# Reading a Nanobody Interface on a Helix-Turn-Helix Target, One Substitution at a Time

Target, a helix-turn-helix protein from Romboutsia: MGLRILKSKRALFGLTQVKVANMMGMNTKTYNLKENGRVDFSLEEVVKISKVLNLNIKEVNEIFLNLDIEN

Starting nanobody, numbered sequentially along the chain: QVQLQESGGGLVQAGDSLRLSCTTSGSGFSILASGWFRQAPGEEREFGASIQWTGNLYYADSVKGRFTISRDNAKNTVYLQMNSLKAEDTAVYYCAADIIYASSGTASELYWGQGTQVTVSS

Modelled complex:
Amino acid sequence: MGLRILKSKRALFGLTQVKVANMMGMNTKTYNLKENGRVDFSLEEVVKISKVLNLNIKEVNEIFLNLDIEN
Amino acid sequence: QVQLQESGGGLVQAGDSLRLSCTTSGSGFSILASGWFRQAPGEEREFGASIQWTGNLYYADSVKGRFTISRDNAKNTVYLQMNSLKAEDTAVYYCAADIIYASSGTASELYWGQGTQVTVSS
Repeated sequence: MGLRILKSKRALFGLTQVKVANMMGMNTKTYNLKENGRVDFSLEEVVKISKVLNLNIKEVNEIFLNLDIEN
Repeated sequence: QVQLQESGGGLVQAGDSLRLSCTTSGSGFSILASGWFRQAPGEEREFGASIQWTGNLYYADSVKGRFTISRDNAKNTVYLQMNSLKAEDTAVYYCAADIIYASSGTASELYWGQGTQVTVSS
């Protein structure tokens, strides 16, 4: 699942879920549920996490959208 | 086109040391962070260690004190020194790097190597 990409990128930068949740303006439990796929990210949250983790459009699609686009 | 190539894996006995290397090739890029993940059979890929472009180091608790990450910027190479290896360290070790191309502005993308097998016999 694309959320493994999100988790890996967060871990690579040494960011805890607590820290990312704070940067996102959400409590840690909510962030944990979203990162584990129990609760969806809203579109606004997708934009925000993409800035936090420097995600490009390809990664945003792989993690969140899964659109069938020809590369 | 960026490519990551791991080397240094193999079969060793418990208590031994190994050093893994990961070289990033290509042009027109900068590395924001590099690191090592590992995946044991039947397990999810897990974080091991990382090094930021700033020099900051991060380690998973399971390897802290035994593994050391370092880099050689002139060679675009990141190393994982693994000491006091245990059977539970047996896994495929993947190099990862967060790469930014000059043409992309501030956006970056995570790249992976093909993996190198480390097997620790008891």

Every structure and every binding effect described here is a computed prediction; none of these nanobodies has been made or tested in a laboratory.

## 1. Alanine 107 to glycine

Problem: Position 107 sits in CDR3. The substitution alanine 107 to glycine removes a single methyl group, leaving no side chain at all. Does so small a loss matter?

Solution: It is predicted to be highly beneficial, and the glycine variant becomes the baseline. Ala107 packs against target Asn56; Gly107 makes only loose contact with target Asn54, Leu55 and Asn56. Elsewhere, binder Glu44 gains a salt bridge with target Lys7. The gain probably reflects tight space or a need for flexibility at 107, since direct contact there gets weaker, not stronger.

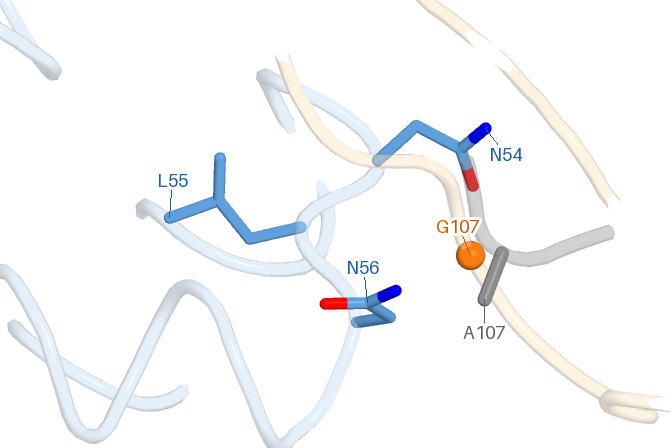
Close-up of alanine 107 to glycine beside target Asn54, Leu55 and Asn56, with the old side chain gray, the new one orange and the target's residues blue. These views use one predicted model apiece and draw its polar contacts as dashes; the description keeps to bonds found in a majority of the models.

## 2. Threonine 106 to alanine, glycine 107 to arginine, tyrosine 111 to isoleucine

Problem: Three CDR3 substitutions arrive together. Threonine 106 to alanine removes a hydroxyl, glycine 107 to arginine adds a long positive side chain, and tyrosine 111 to isoleucine swaps an aromatic ring for an aliphatic group. What is the net effect?

Solution: Predicted affinity is lower, so the baseline stays. There are real gains: Arg107 packs on target Asn54 and Asn56 and its side chain hydrogen-bonds to the backbone of target Ser50 and Leu55, the backbone of Ala106 bonds to Asn54, and binder Leu110 packs on Lys9. Against this, Ser108 loses its backbone-to-backbone bonds with target Asn54 and Asn56, Glu109 loses its bond to Asn56, and residue 111 loses a loose contact with Lys58. The new contacts may not repay the lost ones, but the three substitutions cannot be separated.

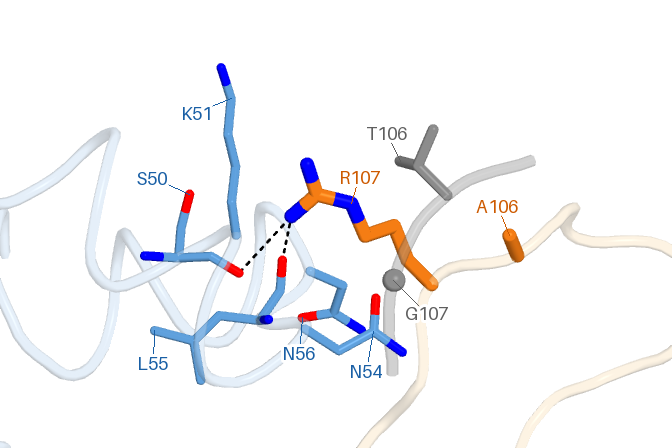
Close-up of glycine 107 to arginine and threonine 106 to alanine, with target Ser50, Lys51, Asn54, Leu55 and Asn56.

## 3. Serine 108 to leucine

Problem: Serine 108, also in CDR3, is small and polar. Serine 108 to leucine makes it larger and greasy. Can this part of the target accept that?

Solution: The substitution is predicted to impair binding severely, and the baseline is unchanged. Ser108 is a hub: its side chain hydrogen-bonds to target Lys9 and to both the side chain and backbone of Asn54, while its own backbone bonds to Lys9, Asn54 and Asn56. With Leu108 the model offers no reliable placement, so the new contacts are unknown. Leucine's side chain cannot hydrogen-bond, which likely contributes.

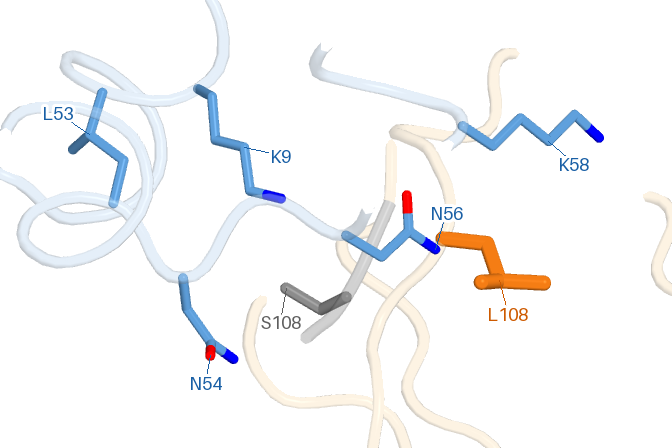
Serine 108 to leucine, laid onto the earlier design's pose, near target Lys9, Leu53, Asn54, Asn56 and Lys58.

## 4. Leucine 32 to isoleucine, aspartate 98 to tyrosine

Problem: Leucine 32 to isoleucine, in CDR1, merely reshapes an aliphatic side chain. Aspartate 98 to tyrosine, in CDR3, trades a negative charge for an aromatic ring. How does the pair fare?

Solution: Predicted affinity is much lower, and the baseline holds. In it, Leu32 packs on target Phe13, while Asp98 touches Lys9 and Phe13 and forms a salt bridge with Lys9, despite lying near the like-charged Glu59. The variant's pose is too uncertain to read. Losing the charge that pairs with Lys9 is a plausible cause, though the pair does not isolate it.

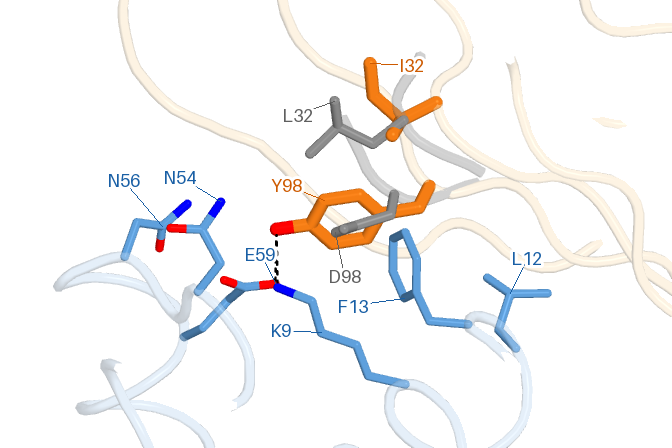
Close-up of aspartate 98 to tyrosine and leucine 32 to isoleucine, with target Lys9, Leu12, Phe13, Asn54, Asn56 and Glu59.

## 5. Tyrosine 58 to asparagine, glutamate 109 to lysine

Problem: Tyrosine 58 to asparagine shrinks an aromatic residue in CDR2. Glutamate 109 to lysine reverses a charge in CDR3. Does the target tolerate both?

Solution: Together they are predicted to improve binding, and this double variant is the new baseline. Tyr58 packs on target Phe13 and Gly14; Asn58 keeps only Gly14. Glu109 pairs with Lys58 and hydrogen-bonds to Asn56, whereas Lys109 pairs with Glu62 and still packs on Lys58 and Glu59. Two other contacts vanish: the Glu44 salt bridge with Lys7 and the Ser108 side-chain bond to Asn54. A positive residue facing Glu59 and Glu62 makes electrostatic sense, but neither substitution can claim the credit alone.

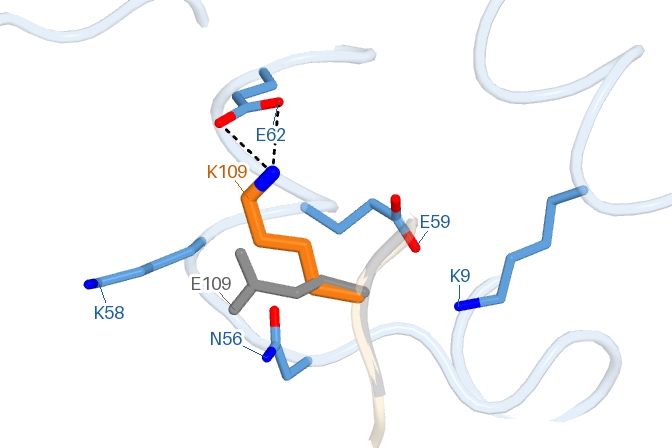
Close-up of glutamate 109 to lysine, with target Lys9, Asn56, Lys58, Glu59 and Glu62.

## 6. Glycine 107 to serine

Problem: Glycine 107 to serine puts a small hydroxyl-bearing side chain back into CDR3. Could it find a polar partner?

Solution: It is predicted to be strongly deleterious, so glycine remains in the baseline. Gly107 has only loose contact with target Asn54, Leu55 and Asn56, and the serine variant has no dependable modelled pose. Even a small side chain may be too much here.

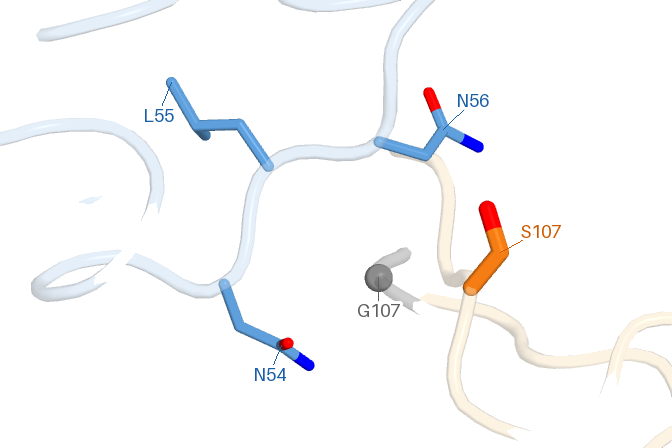
Glycine 107 to serine, laid onto the earlier design's pose, beside target Asn54, Leu55 and Asn56.

## 7. Serine 50 to threonine

Problem: Serine 50 to threonine, in CDR2, keeps the hydroxyl and adds one methyl group. Is that a harmless change?

Solution: Predicted affinity is much lower, and the baseline is retained. The Ser50 side chain hydrogen-bonds to the backbone of target Leu12 and packs against that residue. The threonine variant is not placed with confidence. Since the hydroxyl is still present, the added bulk is the likelier problem.

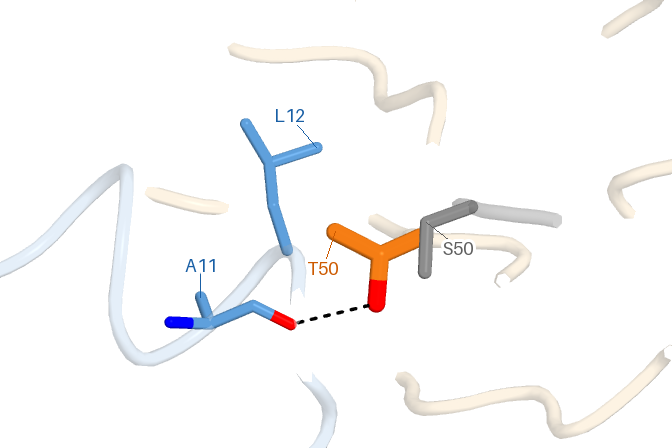
Close-up of serine 50 to threonine, with target Ala11 and Leu12.

## 8. Leucine 32 to phenylalanine

Problem: Leucine 32 to phenylalanine enlarges a hydrophobic CDR1 residue and makes it aromatic. Is a bigger greasy surface an advantage?

Solution: No: the substitution is predicted to impair binding markedly, and the baseline stands. Yet Leu32 and Phe32 both pack on target Phe13, so the listed contacts do not explain the drop.

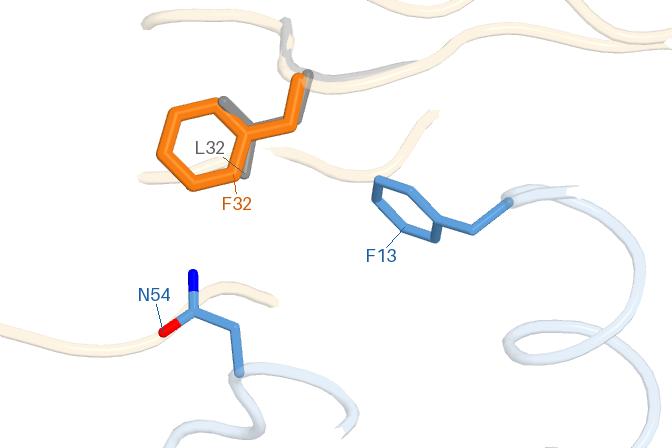
Close-up of leucine 32 to phenylalanine, with target Phe13 and Asn54.

## 9. Glycine 35 to tryptophan, serine 50 to leucine, serine 108 to glutamine

Problem: Three loops' worth of bulk comes at once: glycine 35 to tryptophan in CDR1, serine 50 to leucine in CDR2 and serine 108 to glutamine in CDR3. Can the interface make room?

Solution: The trio is predicted to be highly deleterious, leaving the baseline as it was. Gly35 lies loosely near target Leu12, Ser50 bonds to the backbone of Leu12, and Ser108 links to Lys9, Asn54 and Asn56. No trustworthy arrangement emerges for the variant. Added size at three snug positions is a reasonable suspect, but the blame cannot be divided.

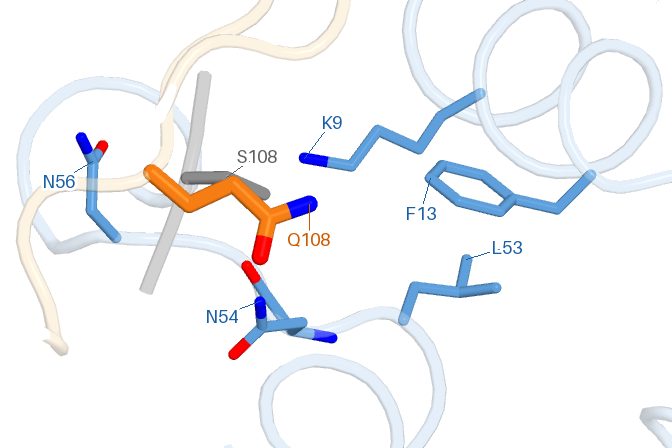
Serine 108 to glutamine, laid onto the earlier design's pose, near target Lys9, Phe13, Leu53, Asn54 and Asn56.

## 10. Glycine 107 to arginine, lysine 109 to aspartate

Problem: Both substitutions are in CDR3. Glycine 107 to arginine adds a long positive side chain, and lysine 109 to aspartate turns a positive charge negative. Does moving the charge along the loop work?

Solution: Predicted affinity is far lower, and the baseline does not move. Lys109 packs on target Lys58 and Glu59 and forms a salt bridge with Glu62; Gly107 is only loosely engaged. The variant's contacts cannot be assigned reliably. An aspartate would no longer attract Glu62, which may be part of the cost alongside the bulk at 107.

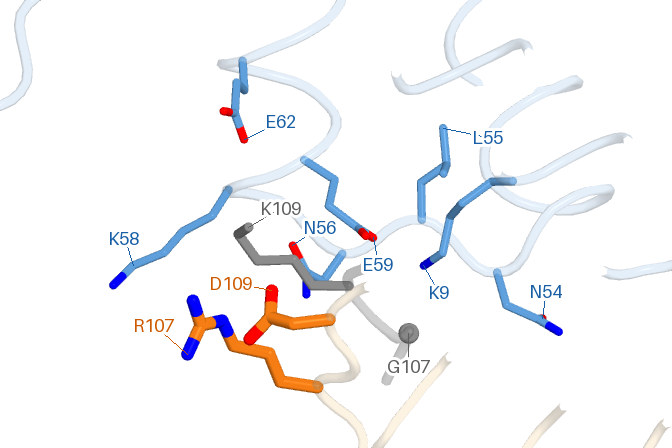
Close-up of lysine 109 to aspartate and glycine 107 to arginine, with target Lys9, Asn54, Leu55, Asn56, Lys58, Glu59 and Glu62.

## 11. Aspartate 98 to glutamate, serine 108 to arginine, leucine 110 to methionine

Problem: In CDR3, aspartate 98 to glutamate keeps the charge but lengthens the side chain, serine 108 to arginine adds length and positive charge, and leucine 110 to methionine exchanges one hydrophobic residue for another. What follows?

Solution: The combination is predicted to impair binding severely; the baseline survives. There, Asp98 pairs with target Lys9, Ser108 bonds to Lys9 and Asn54, and Leu110 packs on Ser8 and Lys9 while its backbone bonds to Glu59. The model settles on no clear pose for the variant. Arginine beside positively charged Lys9 is a likely liability, though not a proven sole cause.

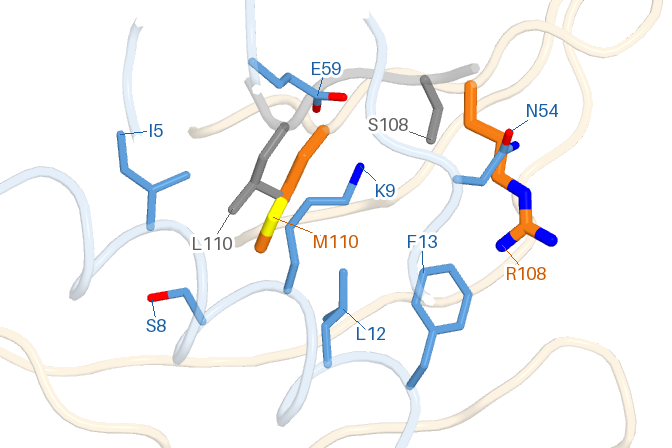
Close-up of serine 108 to arginine and leucine 110 to methionine, with target Ile5, Ser8, Lys9, Leu12, Phe13, Asn54 and Glu59.

## 12. Glycine 107 to proline

Problem: Glycine 107 to proline replaces the most flexible residue in CDR3 with the most rigid. Does stiffening the loop pay?

Solution: It is predicted to be strongly deleterious, so the baseline keeps Gly107. The glycine's loose contacts with target Asn54, Leu55 and Asn56 give way to a variant without a confident placement. Proline adds both bulk and rigidity, and either could disturb the loop.

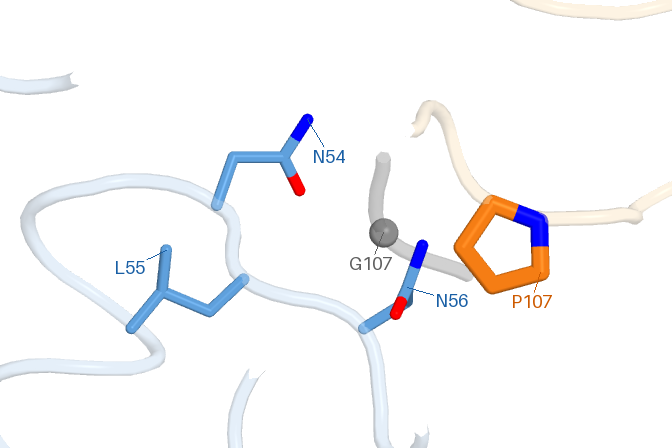
Close-up of glycine 107 to proline, with target Asn54, Leu55 and Asn56.

## 13. Alanine 96 to threonine, isoleucine 100 to arginine, serine 104 to glutamine

Problem: Three CDR3 substitutions add size or polarity: alanine 96 to threonine, isoleucine 100 to arginine and serine 104 to glutamine. Do they help or hinder?

Solution: Predicted affinity is higher, and the triple variant becomes the baseline. Ala96 has slight contact with target Leu12; Thr96 packs on it properly. Residue 100 has no steady target contact before or after, and Gln104 gains only a loose one with Asn56. Nearby, the Thr106 backbone and the Ser108 side chain each gain a hydrogen bond to Asn54. Better packing and these bonds may explain the gain, but no single substitution is shown to cause it.

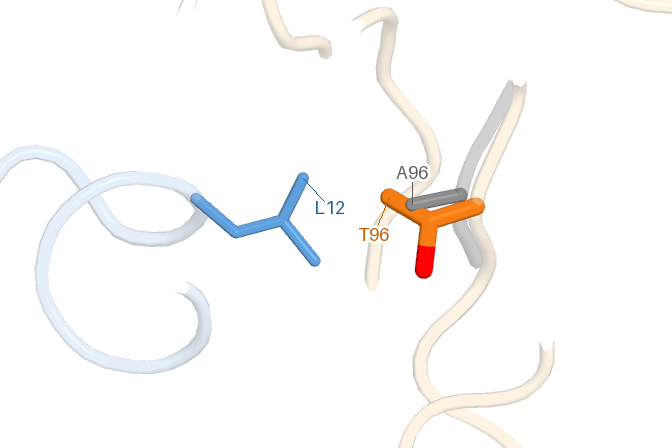
Close-up of alanine 96 to threonine, with target Leu12.

## 14. Aspartate 98 to tyrosine, serine 108 to alanine

Problem: Aspartate 98 to tyrosine again offers an aromatic ring in CDR3, this time with serine 108 to alanine, which removes a hydroxyl. Can the ring compensate?

Solution: The pair is predicted to be highly deleterious, and the baseline is kept. Tyr98 does look busy, hydrogen-bonding to target Lys9 and Glu59 and packing on both and on Phe13. But the salt bridge with Lys9 is gone, and Ala108 retains just a backbone bond to Asn56. The Thr106 bond to Asn54 and the packing of Lys109 on Lys58 and Glu59 also disappear. The new ring probably cannot offset so many lost polar links.

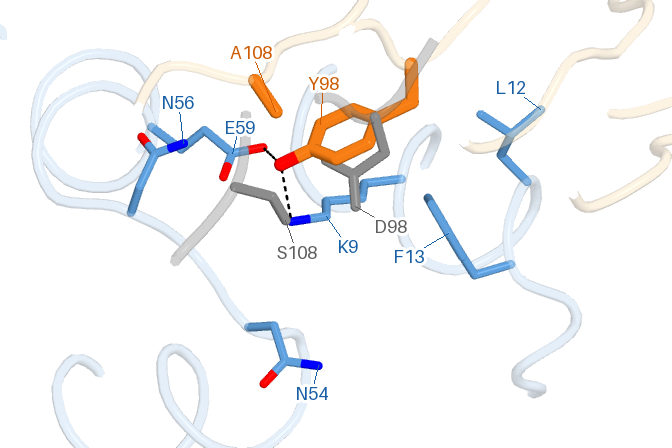
Close-up of aspartate 98 to tyrosine and serine 108 to alanine, with target Lys9, Leu12, Phe13, Asn54, Asn56 and Glu59.

## 15. Serine 50 to threonine, aspartate 98 to asparagine

Problem: Serine 50 to threonine in CDR2 adds a methyl group. Aspartate 98 to asparagine in CDR3 keeps similar size but removes the charge. Are two conservative substitutions safe?

Solution: Predicted affinity is much lower, and the baseline remains. Ser50 bonds to the backbone of target Leu12, and Asp98 pairs with Lys9; the variant yields no pose worth interpreting. Neutral asparagine cannot form that salt bridge, but threonine 50 already scored poorly by itself in an earlier baseline, so asparagine's share is unclear.

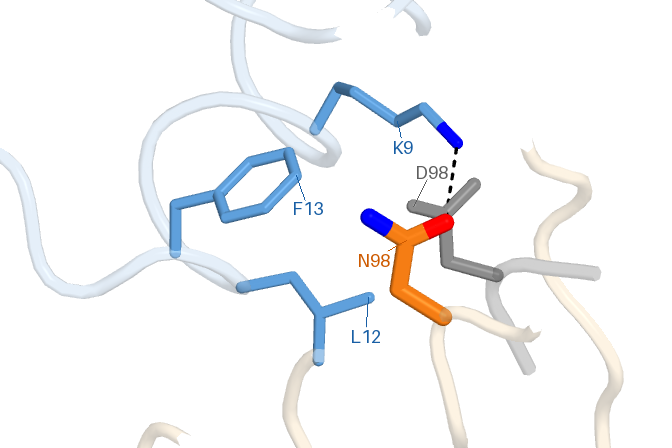
Close-up of aspartate 98 to asparagine, with target Lys9, Leu12 and Phe13.

## 16. Serine 108 to glutamine

Problem: Serine 108 to glutamine keeps this CDR3 position polar and able to hydrogen-bond, but makes it longer. Is polarity enough?

Solution: Apparently not: the substitution alone is predicted to impair binding greatly, and Ser108 stays in the baseline. Of its network with target Lys9, Asn54 and Asn56, Gln108 keeps only a backbone bond to Asn56. Asp98 no longer packs on Lys9, the Thr106 backbone loses Asn54, and Lys109 loses its packing on Lys58. The longer side chain probably does not fit where serine does.

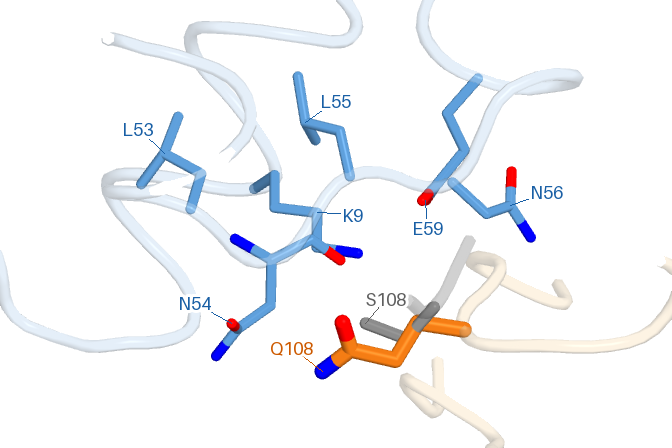
Close-up of serine 108 to glutamine, with target Lys9, Leu53, Asn54, Leu55, Asn56 and Glu59.

## 17. Serine 50 to valine, aspartate 98 to isoleucine, glycine 107 to glutamine

Problem: Serine 50 to valine in CDR2 and aspartate 98 to isoleucine in CDR3 replace polar residues with hydrophobic ones, while glycine 107 to glutamine adds a polar side chain. Does the exchange work?

Solution: It is predicted to be severely deleterious, and the baseline is untouched. Valine cannot supply the side-chain bond to the Leu12 backbone, nor isoleucine the salt bridge with target Lys9. The variant's actual contacts are unresolved, and the three effects remain tangled.

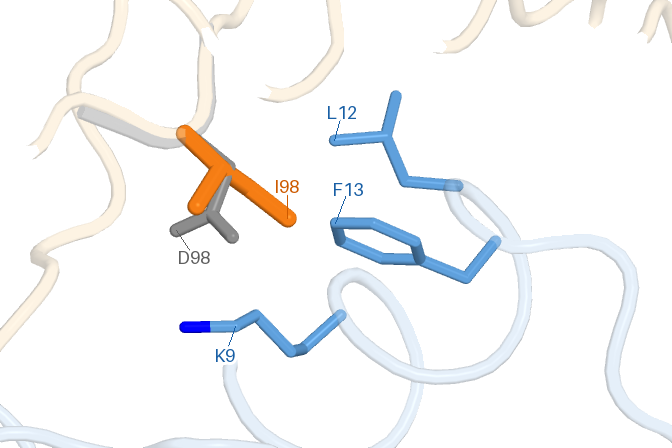
Aspartate 98 to isoleucine, laid onto the earlier design's pose, near target Lys9, Leu12 and Phe13.

## 18. Asparagine 58 to tyrosine, serine 108 to threonine, lysine 109 to glutamate

Problem: Asparagine 58 to tyrosine in CDR2 and lysine 109 to glutamate in CDR3 restore the starting residues, and serine 108 to threonine keeps a hydroxyl while adding a methyl group. Where does this mixture land?

Solution: Predicted affinity is much lower, so the baseline persists. Tyr58 regains target Phe13, and Glu109 swaps the Glu62 salt bridge for one with Lys58 plus a bond to Asn56. Thr108 keeps most of serine's network, losing the side-chain bond to the Asn54 side chain. Contacts this well preserved do not account for so large a drop.

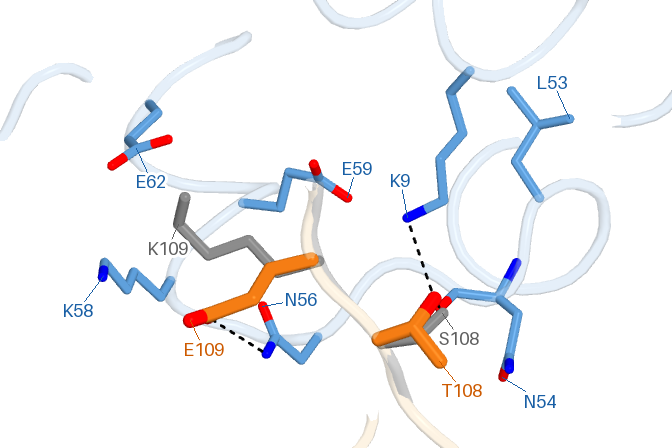
Close-up of serine 108 to threonine and lysine 109 to glutamate, with target Lys9, Leu53, Asn54, Asn56, Lys58, Glu59 and Glu62.

## 19. Asparagine 58 to tyrosine, glycine 107 to leucine, lysine 109 to glutamate

Problem: The same two restorations, asparagine 58 to tyrosine and lysine 109 to glutamate, now accompany glycine 107 to leucine, a hydrophobic addition in CDR3. Does the extra contact surface help?

Solution: The set is predicted to impair binding strongly, and the baseline stays in place. Leu107 packs on target Asn56, and Tyr58 and Glu109 regain their earlier partners. However, Asp98 stops packing on Lys9, and both the Thr106 backbone and the Ser108 side chain lose their bonds to Asn54. Bulk at 107 may disturb its neighbors, though the other two substitutions could contribute.

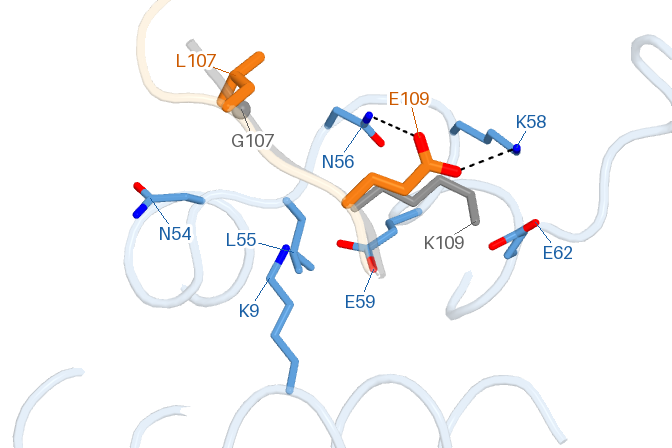
Close-up of lysine 109 to glutamate and glycine 107 to leucine, with target Lys9, Asn54, Leu55, Asn56, Lys58, Glu59 and Glu62.

## The best design

The overall best is the triple variant from step 13, which also carries the substitutions from steps 1 and 5. Its predicted affinity is much higher than the starting design's, and its modelled interface is confident.

Best nanobody: QVQLQESGGGLVQAGDSLRLSCTTSGSGFSILASGWFRQAPGEEREFGASIQWTGNLNYADSVKGRFTISRDNAKNTVYLQMNSLKAEDTAVYYCTADIRYASQGTGSKLYWGQGTQVTVSS

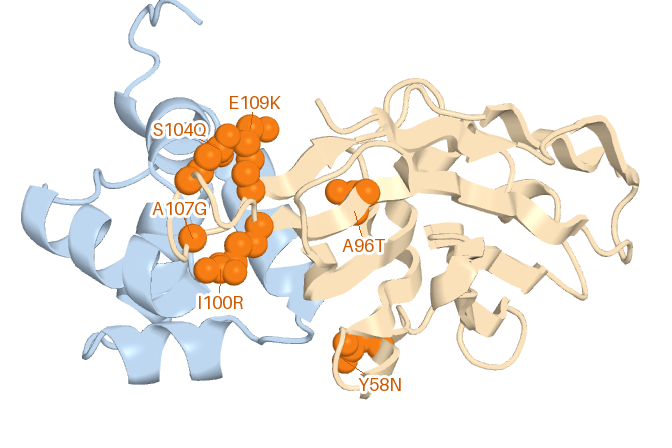
The whole final complex, with the target pale blue, the binder pale orange and the side chains that differ from the start shown as orange spheres.

## What this target wants from a binder

The predictions favor a compact, polar CDR3 core. Binder position 108 wants serine: leucine and glutamine each fail alone, and every other replacement fails in company. Position 107 wants glycine, since alanine, serine and proline each fare much worse in single comparisons. Position 50 favors serine, whose small side chain reaches the Leu12 backbone; even threonine alone is poor.

At position 98, aspartate suits target Lys9. All its replacements do badly, but always alongside other substitutions, so the need for exactly this residue is likely rather than settled. At 109, lysine suits the acidic Glu59 and Glu62, and at 58 asparagine seems adequate, yet neither has been isolated. Threonine 96, packing on Leu12, carries the same caution.

Around target Leu12 and Phe13, moderate hydrophobic contact is useful: Ala33 packs on both, and leucine is favored over phenylalanine at 32. What to avoid is bulk at 50, 107 or 108, and giving up the negative charge facing Lys9. More contact is not automatically better: several variants gain packing or hydrogen bonds and are still predicted to bind less well.